# Editing a minibinder against A-type ATP synthase subunit D

The target is A-type ATP synthase subunit D from Candidatus Bathyarchaeota archaeon.

Target sequence: MATVELTAVPITREGLLKLRKRRTLALAILDLLQRDLDTLVKRFFSLVNEADRVRGELYDSLSEAYKLLSEAKAVLGSKRLKELSLSEFKTVFDVKVKEERMLGVRLISVWMPSMELAEVGSPAGQYDIFDTSAVLDEAVLKARDALRLIVKLAEINASIDGVVRAMQTTRRRINLIQYRFIPQIDNMMKYIESILEERAREDAVRLRILQGKRKGG

Starting binder sequence: DLDALIRAYKEDIELFKDFKRKVKKLAEGSGNEEVRIVAQLLLIAAERFAKYEEERFRILEEEERERDR

Here is the predicted structure of the unmutated complex.
């Protein structure tokens, strides 16, 4: 794209001046692109640092949710002897988990007064459900926080991808101008200067011959 | 400084694999359906997190190579 053919520029002083202007413009564009790259690099690290902060929050949320879930498992595991007398308890959990997954909201108190509490009716059943539900409620809340942070992290990663693509494009343009376009202009300028200097020497010799003929003559 | 970030993400990837293993064992060892479903939710979150960590790690490694050029 920035390639300049030697045959496209006339071998004249005007052609040389056009190449010098072109070189000056290329240097100005190079400076602008380097400033753009610096800005993109700063934004890249800003986004990476933001992702790092979100990473920390996400890890904390996942760790707390794991801790709460482990506590819930310990309580439910210790109640194995009660499972034989609480087959309805398993049915209640199946219904709660299914609807909680679909709705994303724990409305156990709403459903339990209508159906599940009426079927169980046991204080031991209510105690077990209350203790388990409270710990699982907190675990679900922390898991939802983690999901929110994952969406934010995905958004940040998409921004990082965009910035990296812009950086790569800018670097390619810088390299083309710096290592191909400017050297080609410099080589063309040297070539034209050499030819113009040779023409000046030939004219000087011709003038001496003409001056010698008039004096001889 | 870029090297420090790369090392931090590499360490986080290993910590995250350990977290996933622990959650998976928690899910497999539970007979309670609610515990298993919440554990599965955590596993999904953990897998998405690990994916983004690995992606950022690769991006940081590539940027380091470009700066050394």
């Amino acid at each position: 794209m920035a390639t300049v053919e030697l045959t496209a520029v006339p071998i004249t002083r005007e052609g040389l001046l056009k190449l010098r202007k072109r070189r000056t413009l290329a240097l100005a564009i190079l400076d602008l692109l380097q400033r753009d790259l610096d800005t993109l690099v700063k934004r890249f690290f800003s986004l990476v640092n933001e992702a790092d902060r979100v990473r920390g929050e996400l890890y904390d949320s996942l760790s707390e949710a794991y801790k709460l879930l482990s506590e819930a498992k310990a309580v439910l595991g210790s109640k194995r002897l009660k499972e034989l007398s609480l087959s309805e308890f398993k049915t209640v959990f199946d219904v709660k988990v299914k609807e909680e997954r679909m709705l994303g909201v724990r409305l156990i108190s709403v459903w339990m007064p209508s159906m599940e509490l009426a079927e169980v009716g046991s204080p031991a059943g209510q105690y077990d459900i209350f203790d388990t539900s409270a710990v699982l409620d907190e675990a679900v809340l922390k898991a939802r926080d983690a999901l929110r942070l994952i969406v934010k992290l995905a958004e940040i990663n998409a921004s990082i991808d965009g910035v990296v693509r812009a950086m790569q494009t800018t670097r390619r343009r810088i390299n083309l101008i710096q290592y191909r376009f400017i050297p080609q202009i410099d080589n063309m300028m040297k070539y034209i200067e050499s030819i113009l200097e040779e023409r000046a020497r030939e004219d000087a010799v011709r003038l001496r011959i003409l001056q010698g003929k008039r004096k001889g003559g | 400084d870029l090297d420090a970030l790369i090392r931090a993400y590499k360490e986080d990837i290993e910590l995250f694999k350990d977290f996933k293993r622990k959650v998976k064992k928690l899910a497999e060892g539970s007979g309670n359906e609610e515990v298993r479903i919440v554990a599965q939710l955590l596993l999904i979150a953990a897998e998405r997190f690990a994916k983004y960590e690995e992606e950022r790690f690769r991006i940081l490694e590539e940027e380091e190579r470009e700066r050394d050029r």

All structures and binding outcomes described here are computed rather than measured.

## 1. F19H and A39F

The binder variant F19H/A39F is predicted to lower affinity. In the parent, F19 in helix 1 rests against target L62 and Y66, while A39 in helix 2 grazes target L69. The variant cannot be placed reliably, so lost hydrophobic packing at 19 and crowding at 39 are only possible causes. The starting design remains the parent.

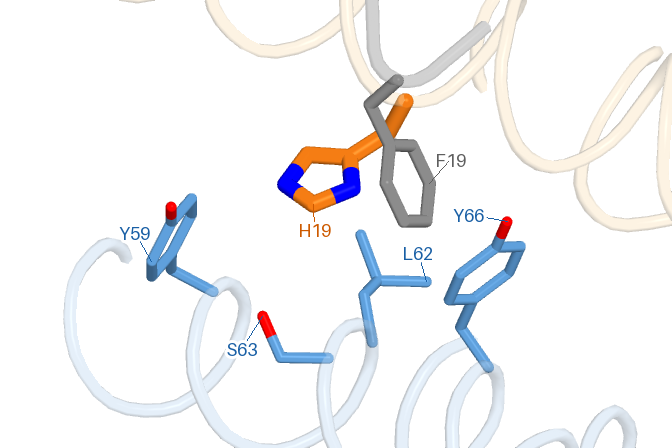
F19H beside target Y59, L62, S63 and Y66, with the old side chain gray, the new one orange and target residues blue. Only one of the repeated predictions is pictured each time, with dashes for its possible hydrogen bonds; the text goes by what most predictions agree on, which may be fewer bonds.

## 2. E34R

The next edit, E34R, greatly helps predicted binding. Both side chains lie against target L136 from helix 2, but arginine adds a salt bridge to target D137. Replacing a negative charge with a positive one beside this aspartate probably explains the gain, although contacts elsewhere also rearrange. E34R is carried forward.

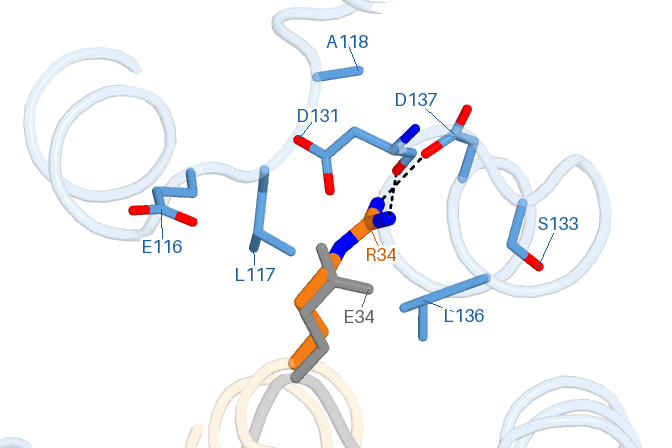
E34R near target L136 and D137, with the old binder laid onto the new pose.

## 3. E55L

Checked computationally, E55L looks like a large downgrade. The parent's E55, in helix 2, forms a hydrogen bond with target N157. A leucine side chain cannot make that bond, which may contribute, but the variant gives no dependable pose to inspect. The edit is dropped.

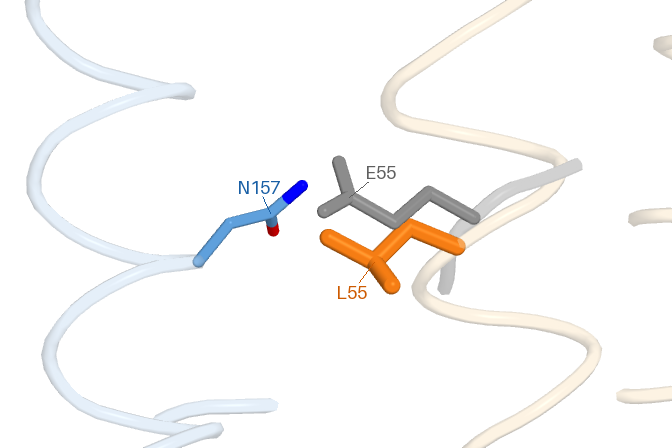
E55L beside target N157.

## 4. L26Y and V38A

In the L26Y/V38A variant, predicted recognition of the target is far poorer. L26 in helix 1 nestles among target Y66, L69, S70 and K73, and V38 in helix 2 meets target L69 and L136. The variant's placement is uncertain. Tyrosine may crowd the first site, or alanine may leave a gap at the second. Neither edit is kept.

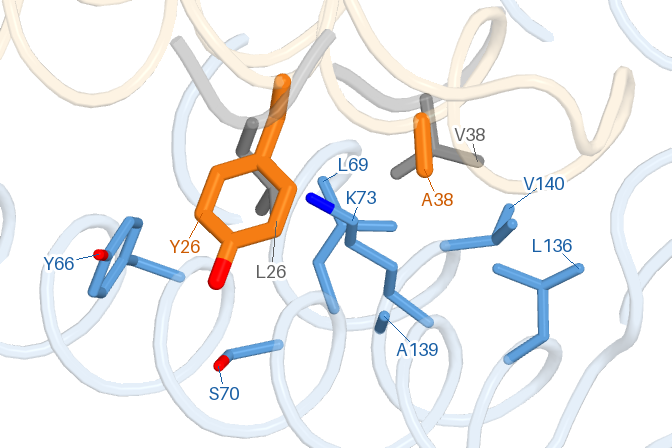
L26Y and V38A laid onto the parent's pose, near target Y66, L69, K73 and L136.

## 5. L41I and A45L

The computed effect of L41I with A45L is favorable for binding. In helix 2, A45 scarcely reaches target L62, L147 and I150, whereas leucine settles against all of them and target A143. Binder position 41 goes from brushing target W111 to having no stable contact. Filling the hydrophobic space at 45 is a plausible cause, though neither edit is tested alone. Both are carried forward.

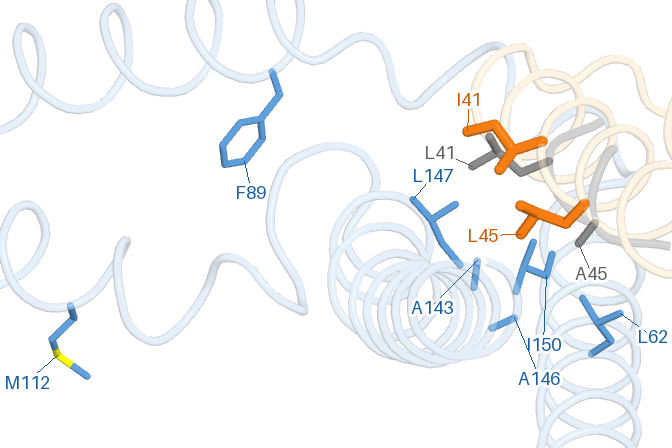
A45L and L41I among target L62, F89, M112, A143, L147 and I150.

## 6. Y52M and E55Y

With Y52M and E55Y in place, the binder is expected to underperform the parent. In helix 2, methionine retains Y52's packing against target I150, L153 and A154, but the backbone hydrogen bond to target N157 disappears. Y55 leans on that asparagine and hydrogen-bonds to target D161 instead. The pose also shifts, so the lost bonds may be only part of the cause. The parent stands.

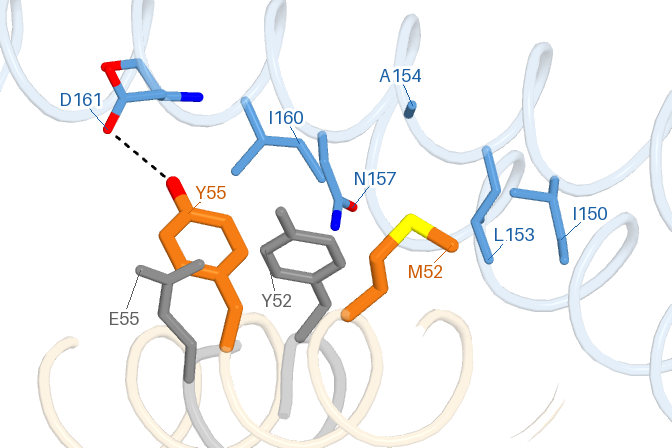
Y52M and E55Y beside target I150, L153, A154, N157 and D161.

## 7. F19Y

Variant F19Y is predicted to roughly preserve affinity. The ring still lies against target L62 and Y66, gaining a hydrogen bond to the target L62 backbone and losing contact with target S63. The shared aromatic ring seems to do most of the work. With no clear gain, the parent keeps F19.

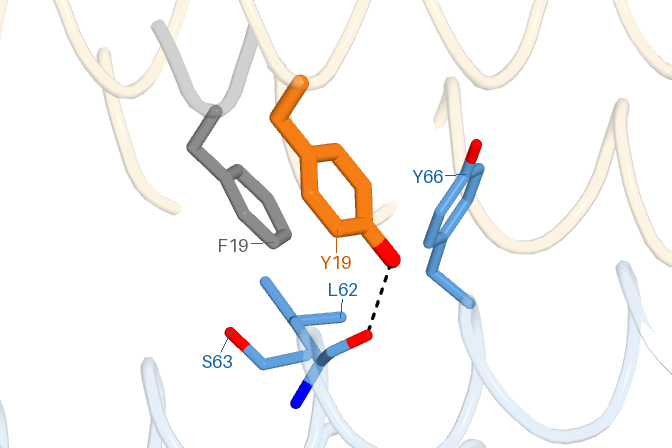
F19Y beside target L62, S63 and Y66.

## 8. K22R and Y52M

The next pair, K22R and Y52M, hurts predicted binding. Arginine in helix 1 rests on target Y66 as lysine does, and M52 keeps the contacts of Y52, including its backbone hydrogen bond. Binder L60 parts from target V48, but the contacts offer no clear explanation. Both edits are discarded.

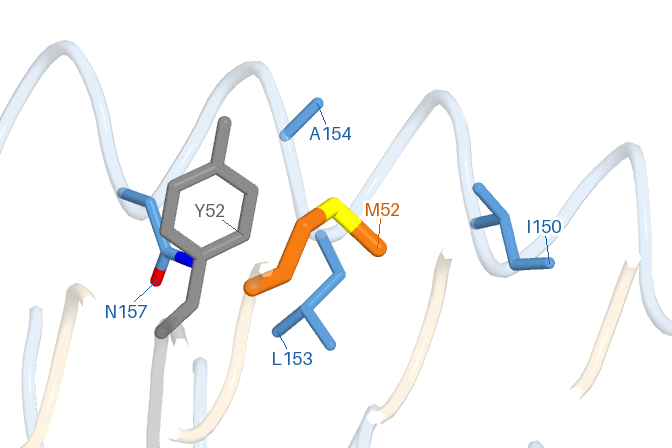
Y52M beside target I150, L153, A154 and N157.

## 9. L45W

In the calculation, L45W looks like a severe downgrade. The parent's leucine fits among target L62, A143, L147 and I150, whereas tryptophan yields no trustworthy pose. The bulky indole probably exceeds the space available. L45 stays.

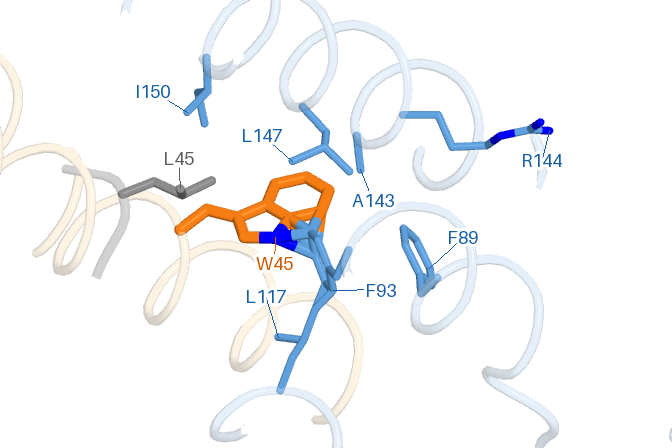
L45W among target F89, F93, A143, L147 and I150.

## 10. F49I and R56K

In the F49I/R56K variant, modelled recognition is much poorer. In helix 2, F49 contacts target R55, L58, Y59, L62 and L153, while R56 lies against target A51 and I160 and hydrogen-bonds to target N157. No reliable complex emerges. Branched isoleucine may fit poorly, or lysine may fail to reproduce arginine's contacts, but the effects cannot be separated. The parent is retained.

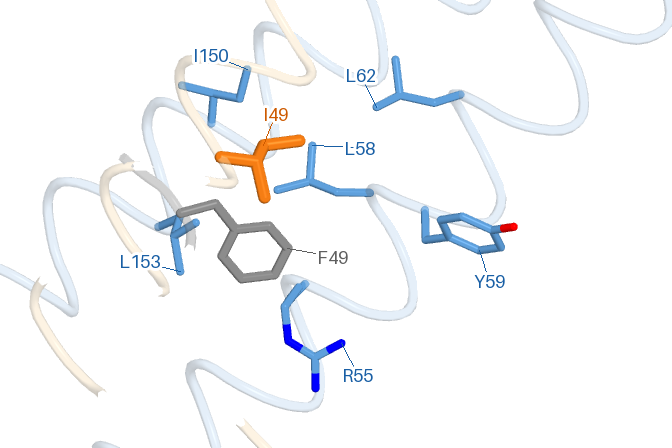
F49I among target R55, L58, Y59, L62 and L153.

## 11. R48A

The predicted effect of R48A is strongly unfavorable for binding. Either side chain at this helix 2 position only skims target I150, so direct contacts do not explain the size of the loss. Arginine might contribute through longer-range electrostatics. R48 is kept.

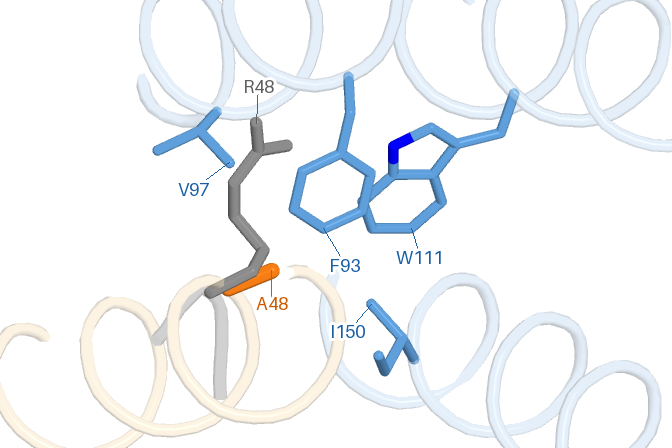
R48A near target F93, V97, W111 and I150, with the old binder laid onto the new pose.

## 12. Y52M

With Y52M alone in place, the binder is predicted to fall far short of the parent. Packing against target I150, L153 and A154 persists, as does the backbone hydrogen bond to target N157, leaving the loss unexplained by contacts. The broad ring may cover this surface better than a flexible methionine. The result suggests that Y52M contributes to the losses in steps 6 and 8. Y52 stays.

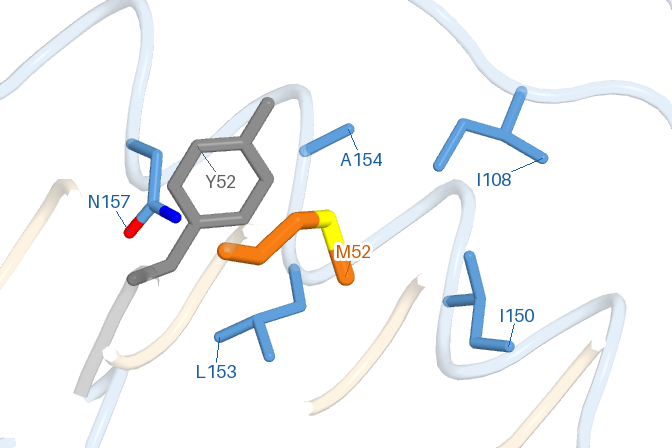
Y52M near target I108, I150, L153, A154 and N157.

## 13. D12R and F49M

Variant D12R/F49M is predicted to enhance affinity. In helix 1, D12 forms a salt bridge with target R55. R12 pairs with target D52 instead, while lying against target R55 despite their like charges. Binder Y9 also gains a hydrogen bond to target D52.

M49 keeps the phenylalanine's contacts with target R55, L58, Y59 and L62, but not L153. The new polar network may drive the gain, although neither edit is isolated. Both are carried forward.

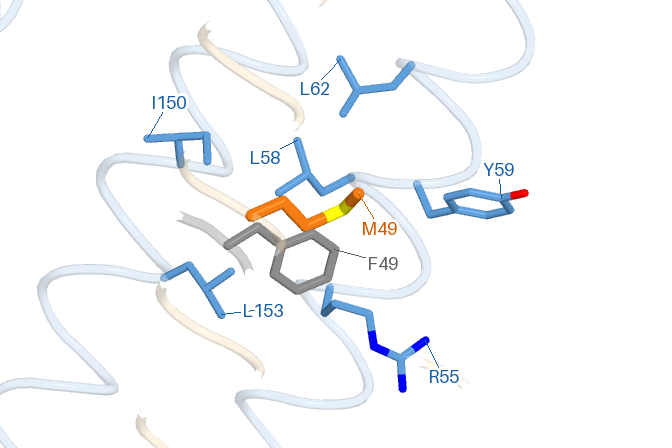
F49M among target R55, L58, Y59, L62 and L153.

## 14. F19Y and I59L

Taken together, F19Y and I59L hurt modelled binding. Y19 again bonds to the target L62 backbone, but gives up target Y59 and S63. In helix 2, L59 keeps target F44 and trades target I160 for V164. Binder Y9 also loses its bond to target D52. Since F19Y is neutral in step 7, I59L is the likelier cause, though the parent has changed since then. Neither is kept.

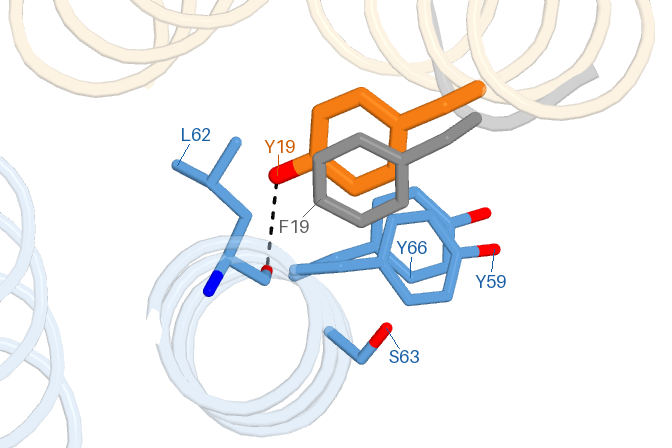
F19Y beside target Y59, L62, S63 and Y66.

## 15. R56M

Checked computationally, R56M looks like a downgrade. Methionine still touches target N157 and I160, but loses the hydrogen bond to that asparagine and the contact with target A51. These interactions apparently outweigh any relief from removing a positive charge near target R55. R56 remains.

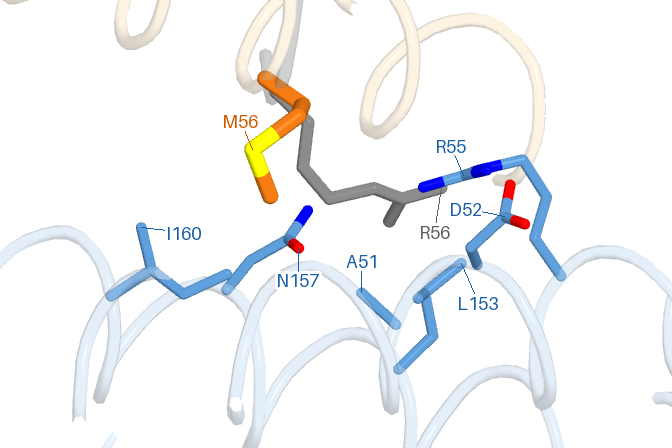
R56M beside target A51, R55, N157 and I160.

## 16. K22E and L42E

In the K22E/L42E variant, predicted recognition is far poorer. The parent's K22 lies along target Y66, and L42 in helix 2 sits against target A65. The variant has no credible pose. Burying a carboxylate at the nonpolar site of L42 is probably costly, but K22E may also contribute. Both edits are rejected.

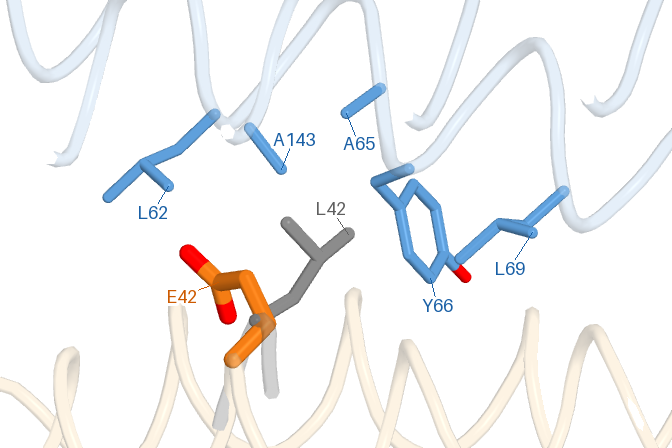
L42E laid onto the parent's pose, near target L62, A65, Y66, L69 and A143.

## Final design and what the target favors

The best design comes from step 13 and carries D12R, E34R, L41I, A45L and F49M. It is predicted to bind far better than the start, and its interface is modelled with confidence.

Final binder sequence: DLDALIRAYKERIELFKDFKRKVKKLAEGSGNERVRIVAQILLILAERMAKYEEERFRILEEEERERDR

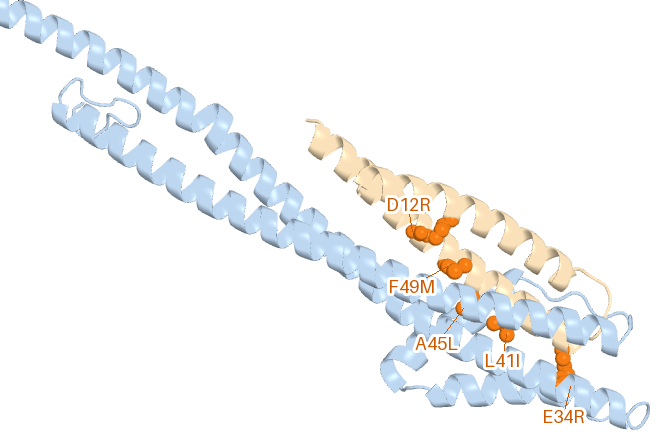
The final complex, with the target pale blue, the binder pale orange and side chains that differ from the start as orange spheres.

The predictions favor a closely fitted hydrophobic core. Binder F19, L26, V38 and L42 cover the target helix around L62, A65, Y66 and L69, with tyrosine tolerated at 19. Leucine suits binder position 45, methionine is accommodated at 49, and tyrosine is strongly preferred over methionine at 52.

Around this core, the predictions favor specific polar partners. Binder E55 and R56 hydrogen-bond to target N157, and R12 pairs with target D52. Arginine is much preferred to glutamate at binder position 34, although its salt bridge to target D137 is absent from the final model. It is also preferred to alanine at 48, despite little contact.

The predictions argue against tryptophan at binder position 45 and against replacing the hydrogen-bonding side chains at 55 and 56 with nonpolar ones. On the weaker evidence of paired edits, they also discourage extra bulk at 26 or 39, a smaller residue at 38 and a charge at 42.